# Fitting a minibinder to ArsR

The starting design is a three-helix minibinder of 77 residues. Its first helix lies along a largely hydrophobic face of the target, the regulatory protein ArsR from Methanoplanus. The second adds nonpolar and polar contacts alongside, and the third reaches the target's N-terminal region. Every structure and outcome here is a computed prediction, with no binding measured.

Target sequence: MDNFGLDKNLPCSIEKNLCDCGGIKGLIDAIPEKDEILEMSGLFSAASDPIRMTILEMLNIHKLCVCIIKQALEIPDSKLSYHLKILQNSGLIRGEAEGTWIIYRLTEKGEIFMDKLSTLKISETSI

Starting binder: GGEENRFVFELLFRFLEFFKDKDGKFDFPKAFAAALYFLEKILEERAKEGESPEELEEFAREFLKKFDEKAEKLKKR

A model of the two together, with the target as the first chain:
Amino acid sequence: MDNFGLDKNLPCSIEKNLCDCGGIKGLIDAIPEKDEILEMSGLFSAASDPIRMTILEMLNIHKLCVCIIKQALEIPDSKLSYHLKILQNSGLIRGEAEGTWIIYRLTEKGEIFMDKLSTLKISETSI
Amino acid sequence: GGEENRFVFELLFRFLEFFKDKDGKFDFPKAFAAALYFLEKILEERAKEGESPEELEEFAREFLKKFDEKAEKLKKR
């Protein structure tokens, strides 16, 4: 089974340690709650872009048509579609057709995720 | 650039708070595995967006440095 692609992008000094445990997959497989880890990592990676976080913040206020999202972000259609696809595939948002319009909203998972983010405080000032 | 990296590091710090158990004790092995998978997803996306291998390596090194710094603070609590 192939590595999950992480080893290809890691510094050489880290790659040796991962080889001893069977790569990232091997490390994760050794942890009893691996499905939770994978889901949580997926949600955070989906949110790890300023554009995607802006979309999540807007939808956290109210559901919006794609036209309003595009207008607020001032980005090309293809780039907006790319970001919306990532967020939708993560399960944080969903789109629903309403006539010729697509209305996006947070899913229940997305609402829980955004609520948890709002209660987490960054207590460190060193960054 | 630098502002995008700072955003990710701030999100990483919030991410790591999820790996404290109900007693507040930090589960380092679980957090490390999760952080590596989180890093992999970011690197995959940035590679698709055209970042060079050198830029990806520098980001990964800084990411892991930030992880280690925060994880050490969380272990003390």

Binder residues F7, L11, F15 and F18 cover the target's surface from M40 to M53. On helix 2, Y37 rests on target I28, L38 and S41, while E45 forms a salt bridge with target R52. All replacements are in the binder.

## The central face and its borders

What happens with L11->M and E17->Q, both on helix 1? The pair is computed to be favorable and becomes the current lead. The longer, flexible methionine keeps leucine's contacts with target F44, A47 and S48 and also reaches M53 and L117. Where glutamate only grazed target L120, glutamine lies against it and hydrogen-bonds to the K121 backbone. Either could account for the gain.

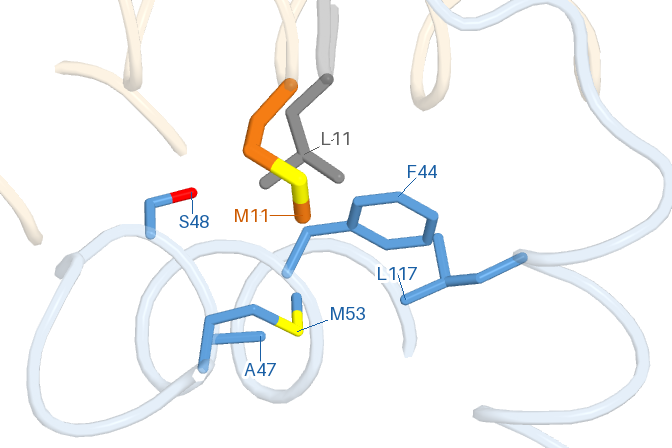
L11->M beside target F44, M53 and L117, with the old side chain gray, the new one orange and target residues blue. In every panel, a dashed line is a polar contact in that particular model; the text goes by what most predictions agree on, which may be fewer bonds.

How does helix 3 take L64->R and K70->Q? This candidate is computed to be strongly unfavorable, and the current lead stays. With no reliable placement to inspect, we can only infer why: arginine brings charge near nonpolar target L10 and P11, and glutamine cannot keep lysine's salt bridge to target E124.

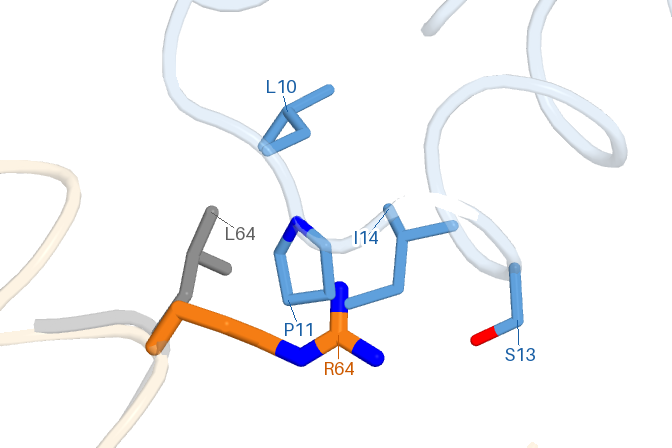
L64->R overlaid on the earlier pose, near target L10, P11 and I14.

What about F7->N with Y37->L? The computed effect is again highly unfavorable, leaving the pose uncertain. In the current lead, F7 covers target S48, D49, P50 and M53, and Y37 meets target I28, L38 and S41. Smaller side chains probably cannot replace those broad rings.

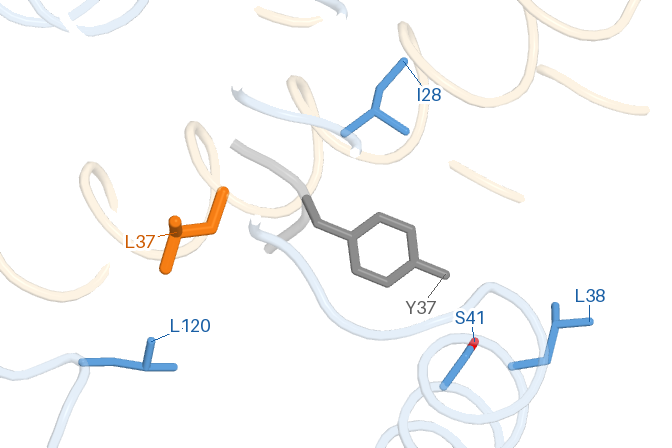
Y37->L among target I28, L38 and S41.

Where do E10->L, E57->S and R61->Y take us? They are computed to be very unfavorable, with no dependable binding pose. The original residues only brush target I122, G5 and N9, respectively, so the contacts do not explain the loss.

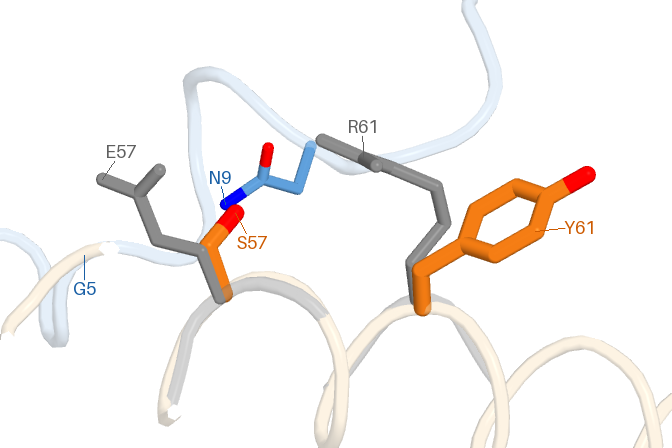
R61->Y and E57->S on the earlier pose, beside target G5 and N9.

How do F7->Y, Q17->I and K70->R fare? The prediction is sharply unfavorable, and the placement is unresolved. Tyrosine adds a hydroxyl to the ring by target P50 and M53, isoleucine has no side-chain amide to offer the target K121 backbone, and arginine reshapes the charged partner of target E124. Any of these might contribute.

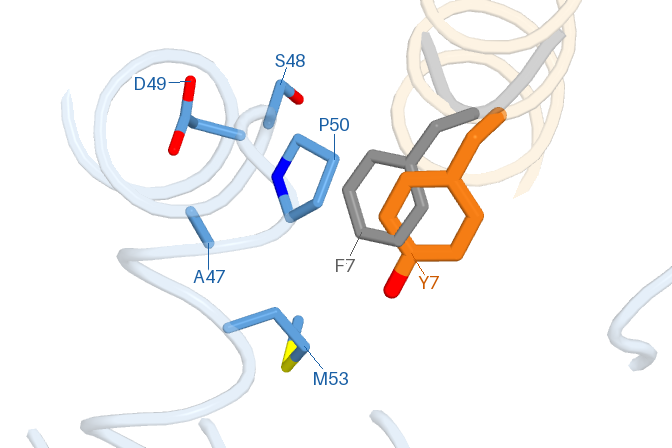
F7->Y on the earlier pose, near target S48, P50 and M53.

What follows from F7->K, E45->W and R77->K? This set is computed to be heavily unfavorable and yields no trustworthy pose. Lysine puts a charge where F7 covered target P50 and M53, while tryptophan removes the carboxylate that bonded to target R52 and Y82. Both are likelier causes than the loss of R77, which has no lasting target contact in the current lead.

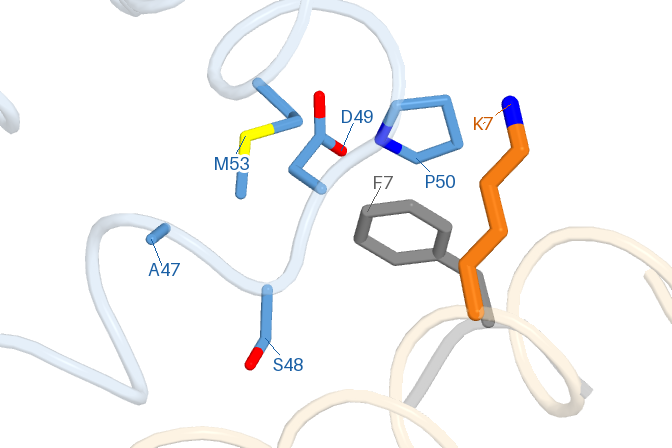
F7->K on the earlier pose, beside target D49, P50 and M53.

And M11->E with I42->N? Together they are computed to be unfavorable by a wide margin, with no clear placement. M11 sits among target F44, A47, M53 and L117, where burying a carboxylate would probably be costly. Asparagine also removes the branched hydrocarbon resting on target S45.

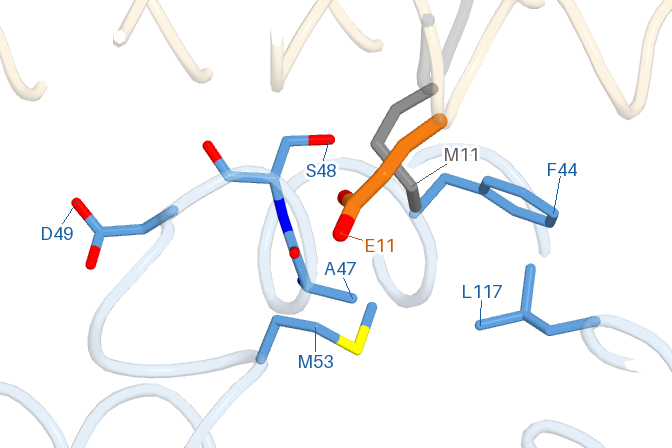
M11->E on the earlier pose, among target F44, M53 and L117.

What do F7->H and F38->Y do? The computed outcome is strongly unfavorable, and the geometry is in doubt. Both keep a ring but add polarity, at position 7 against target P50 and M53, and at position 38 against target F44, S45 and S48. Aromatic character alone may be insufficient at one or both sites.

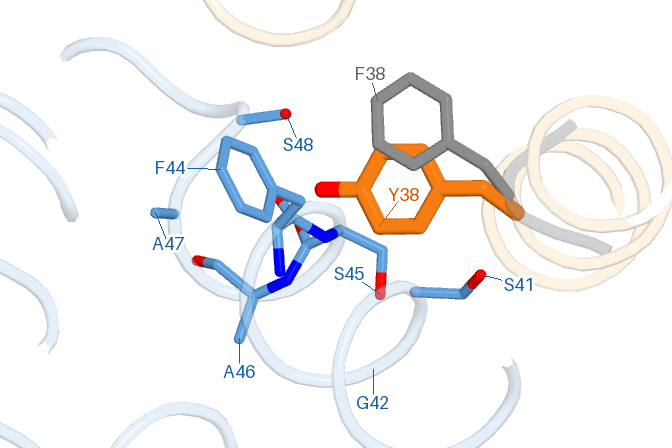
F38->Y on the earlier pose, against target F44, S45 and S48.

How about V8->T with F15->M? This pair is computed to be very unfavorable and cannot be placed reliably, so the first candidate remains the current lead. V8 only skims target S48, whereas F15 lies on target M40, S41 and F44. Those contacts alone do not establish a cause.

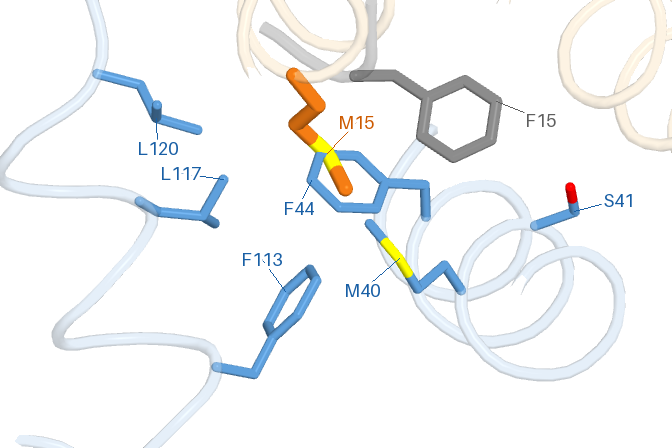
F15->M on the earlier pose, near target M40, S41 and F44.

## The target's terminal regions

What comes of F13->Y and A60->K? They are computed to be favorable, and both enter the current lead. Phenylalanine touched target I122 and S123, and tyrosine extends that coverage to K121 and E124. Its hydroxyl plausibly suits this partly polar tail. Position 60 makes only glancing contact, with target L6 before and F4 and G5 after, though its contribution cannot be separated out.

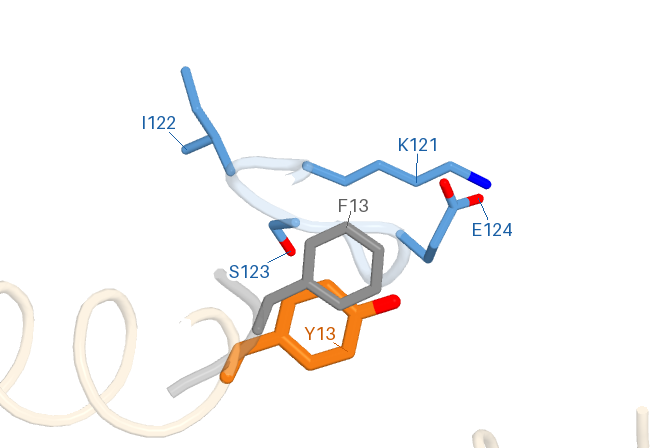
F13->Y along target K121, I122, S123 and E124.

What if F18->L, K41->N and L64->F come together? The combination is computed to be favorable and becomes the current lead. Leucine keeps target F44, K116 and L120 while giving up M40. Asparagine adds a hydrogen bond to target S45, which lysine simply rested against. Phenylalanine retains target L6 and L10 and reaches I14. The new bond and wider hydrophobic coverage may both help.

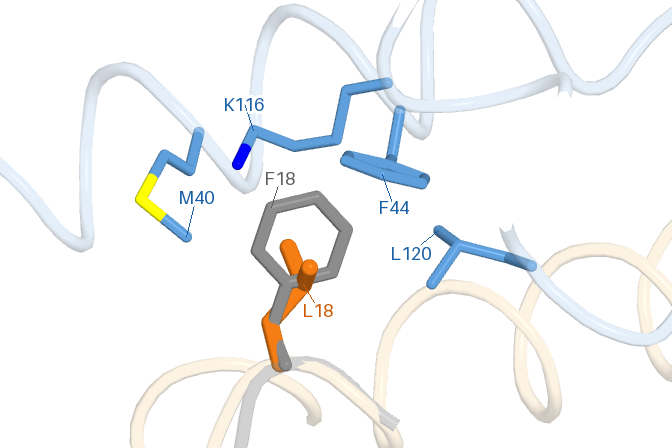
F18->L beside target M40, F44, K116 and L120.

Do R14->I and K76->S shift the balance? They are computed to be about neutral and are not kept. Isoleucine still meets target L117 and L120 but loses arginine's hydrogen bond to the L117 backbone. New bonds from binder Q17 to target E124 and the L120 backbone may compensate. Position 76 has no steady partner either way.

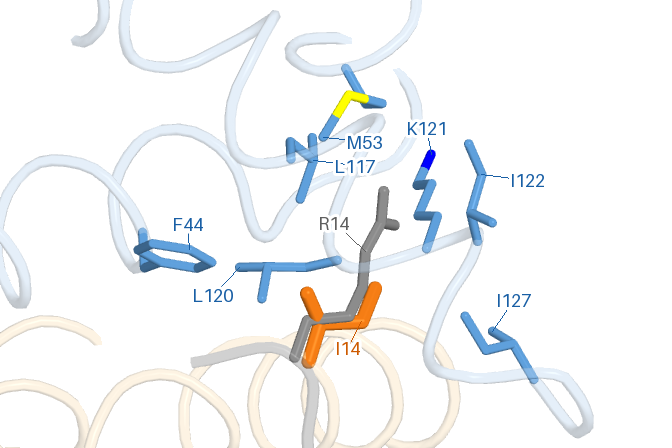
R14->I near target L117, L120, K121 and I122.

## The patch around target M40 and F44

How does the current lead respond to F15->M and P53->E? The prediction hardly moves, and neither is adopted. Methionine holds target M40 and F44 but loses S41, while position 53 stays off the interface. In this background, the ring at position 15 appears dispensable.

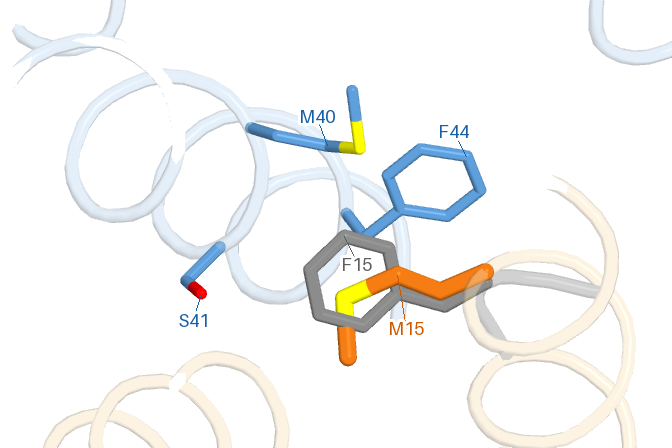
F15->M against target M40, S41 and F44.

And if F15->M is paired with K48->G? The computed result is again level with the current lead, which stays. Methionine makes the same contacts, and position 48 engages the target neither before nor after. Binder A33 slips away from target L27 and I31 without evident cost.

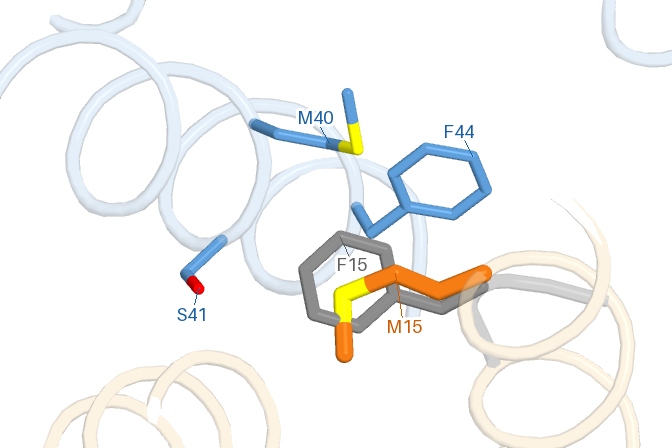
Target M40, S41 and F44 around F15->M.

What of V8->T, R14->L and F15->L? This candidate is computed to be roughly equivalent and is set aside. Threonine grazes target S48 as valine did, L14 loses the bond to target L117 but touches L120 and K121, and L15 preserves the ring's contacts. Both V8->T and F15->M have now been tolerated, so their earlier loss may reflect their pairing or the older background.

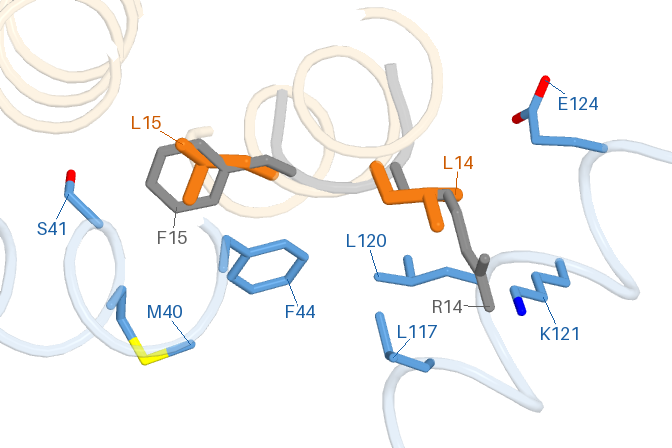
R14->L and F15->L near target M40, F44, L117 and L120.

## Along the binder's second helix

What is the effect of P29->F with E45->L? It is computed to be essentially neutral, leaving the current lead in place. Phenylalanine settles on target I14, L27 and I31, where proline had little purchase. Leucine meets target I86 and gives up the bonds to R52 and Y82, but also removes a negative charge near target D49. Gains and losses may cancel.

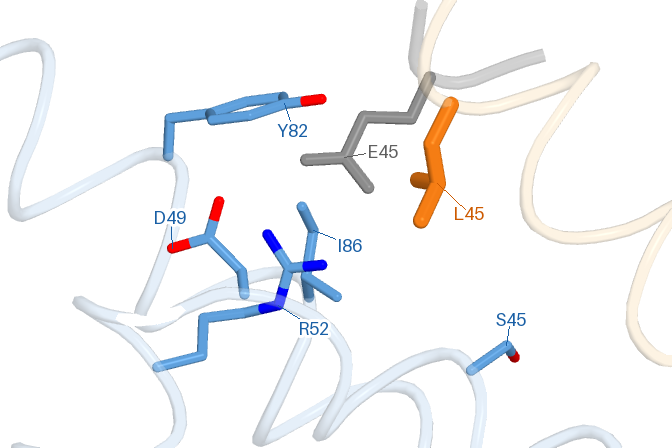
E45->L among target D49, R52, Y82 and I86.

How do L36->M, E49->Y and L74->N compare? They make little computed difference and are not carried forward. Position 36 trades target F4 and L6 for I28, apparently an even exchange of nonpolar partners. Position 49 brushes target K79 instead of Y82, and position 74 still lacks a consistent contact.

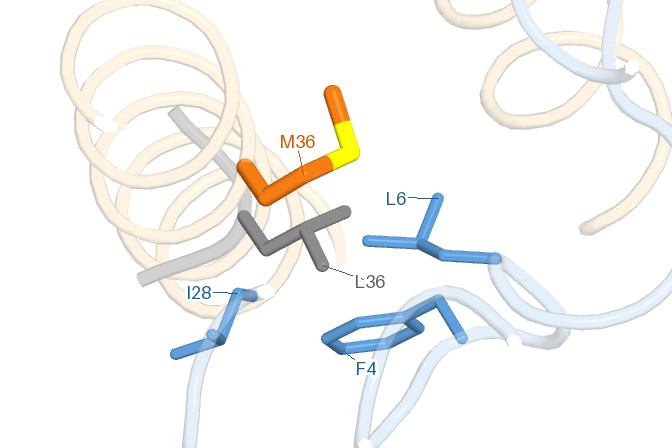
L36->M with target F4, L6 and I28.

What happens with F15->L and A33->G? The pair is computed to be neither favorable nor unfavorable, so the current lead stands. Leucine keeps target M40 and F44, which seems sufficient, while glycine loosens alanine's contact with target L27 and I31.

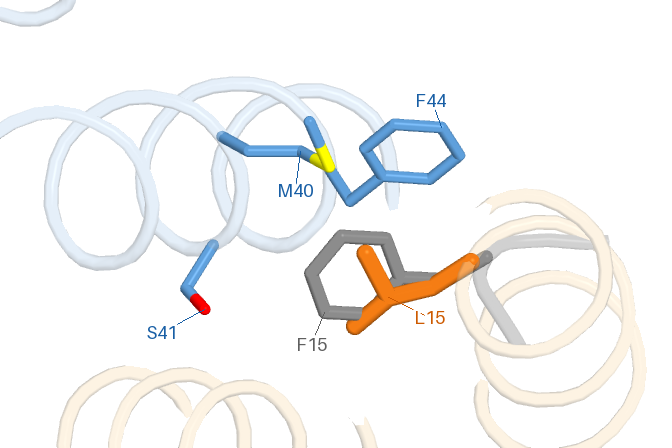
F15->L beside target M40, S41 and F44.

## The whole interface

The best design carries L11->M, F13->Y, E17->Q, F18->L, K41->N, A60->K and L64->F. It is computed to be far more favorable than the start, with a confidently predicted interface.

Final binder: GGEENRFVFEMLYRFLQLFKDKDGKFDFPKAFAAALYFLENILEERAKEGESPEELEEFKREFFKKFDEKAEKLKKR

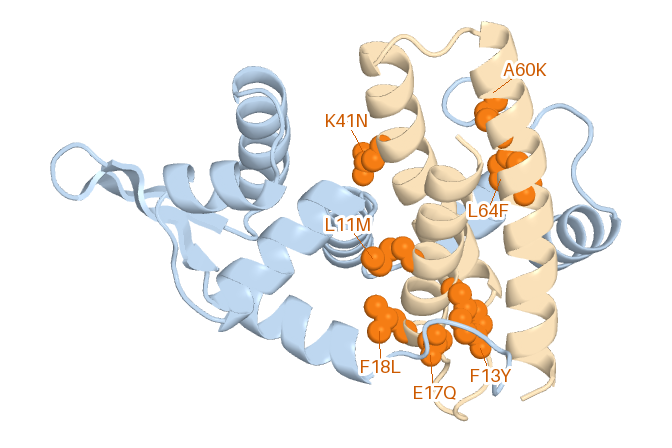
The final complex, with the target pale blue, the binder pale orange and side chains that differ from the start as orange spheres.

The predictions favor a nonpolar center, with binder F7, M11, L18 and F38 covering the surface around target F44, S48, M53 and L120. Position 15 accepts phenylalanine, methionine or leucine in the final background. Around that center, they favor Y13 along the target's tail, amides at 17 and 41 bonding to the target K121 backbone and S45, and F64 against target L6, L10 and I14. The polar bonds of binder R14 and E45 appear exchangeable for other contacts.

The predictions argue against charge at binder positions 11 and 64, added polarity at 7 and 38, and giving up Y37 or K70. Each warning comes from candidates with several replacements, so none is isolated, but the most consistent concerns F7: every candidate that replaces it is computed to be strongly unfavorable.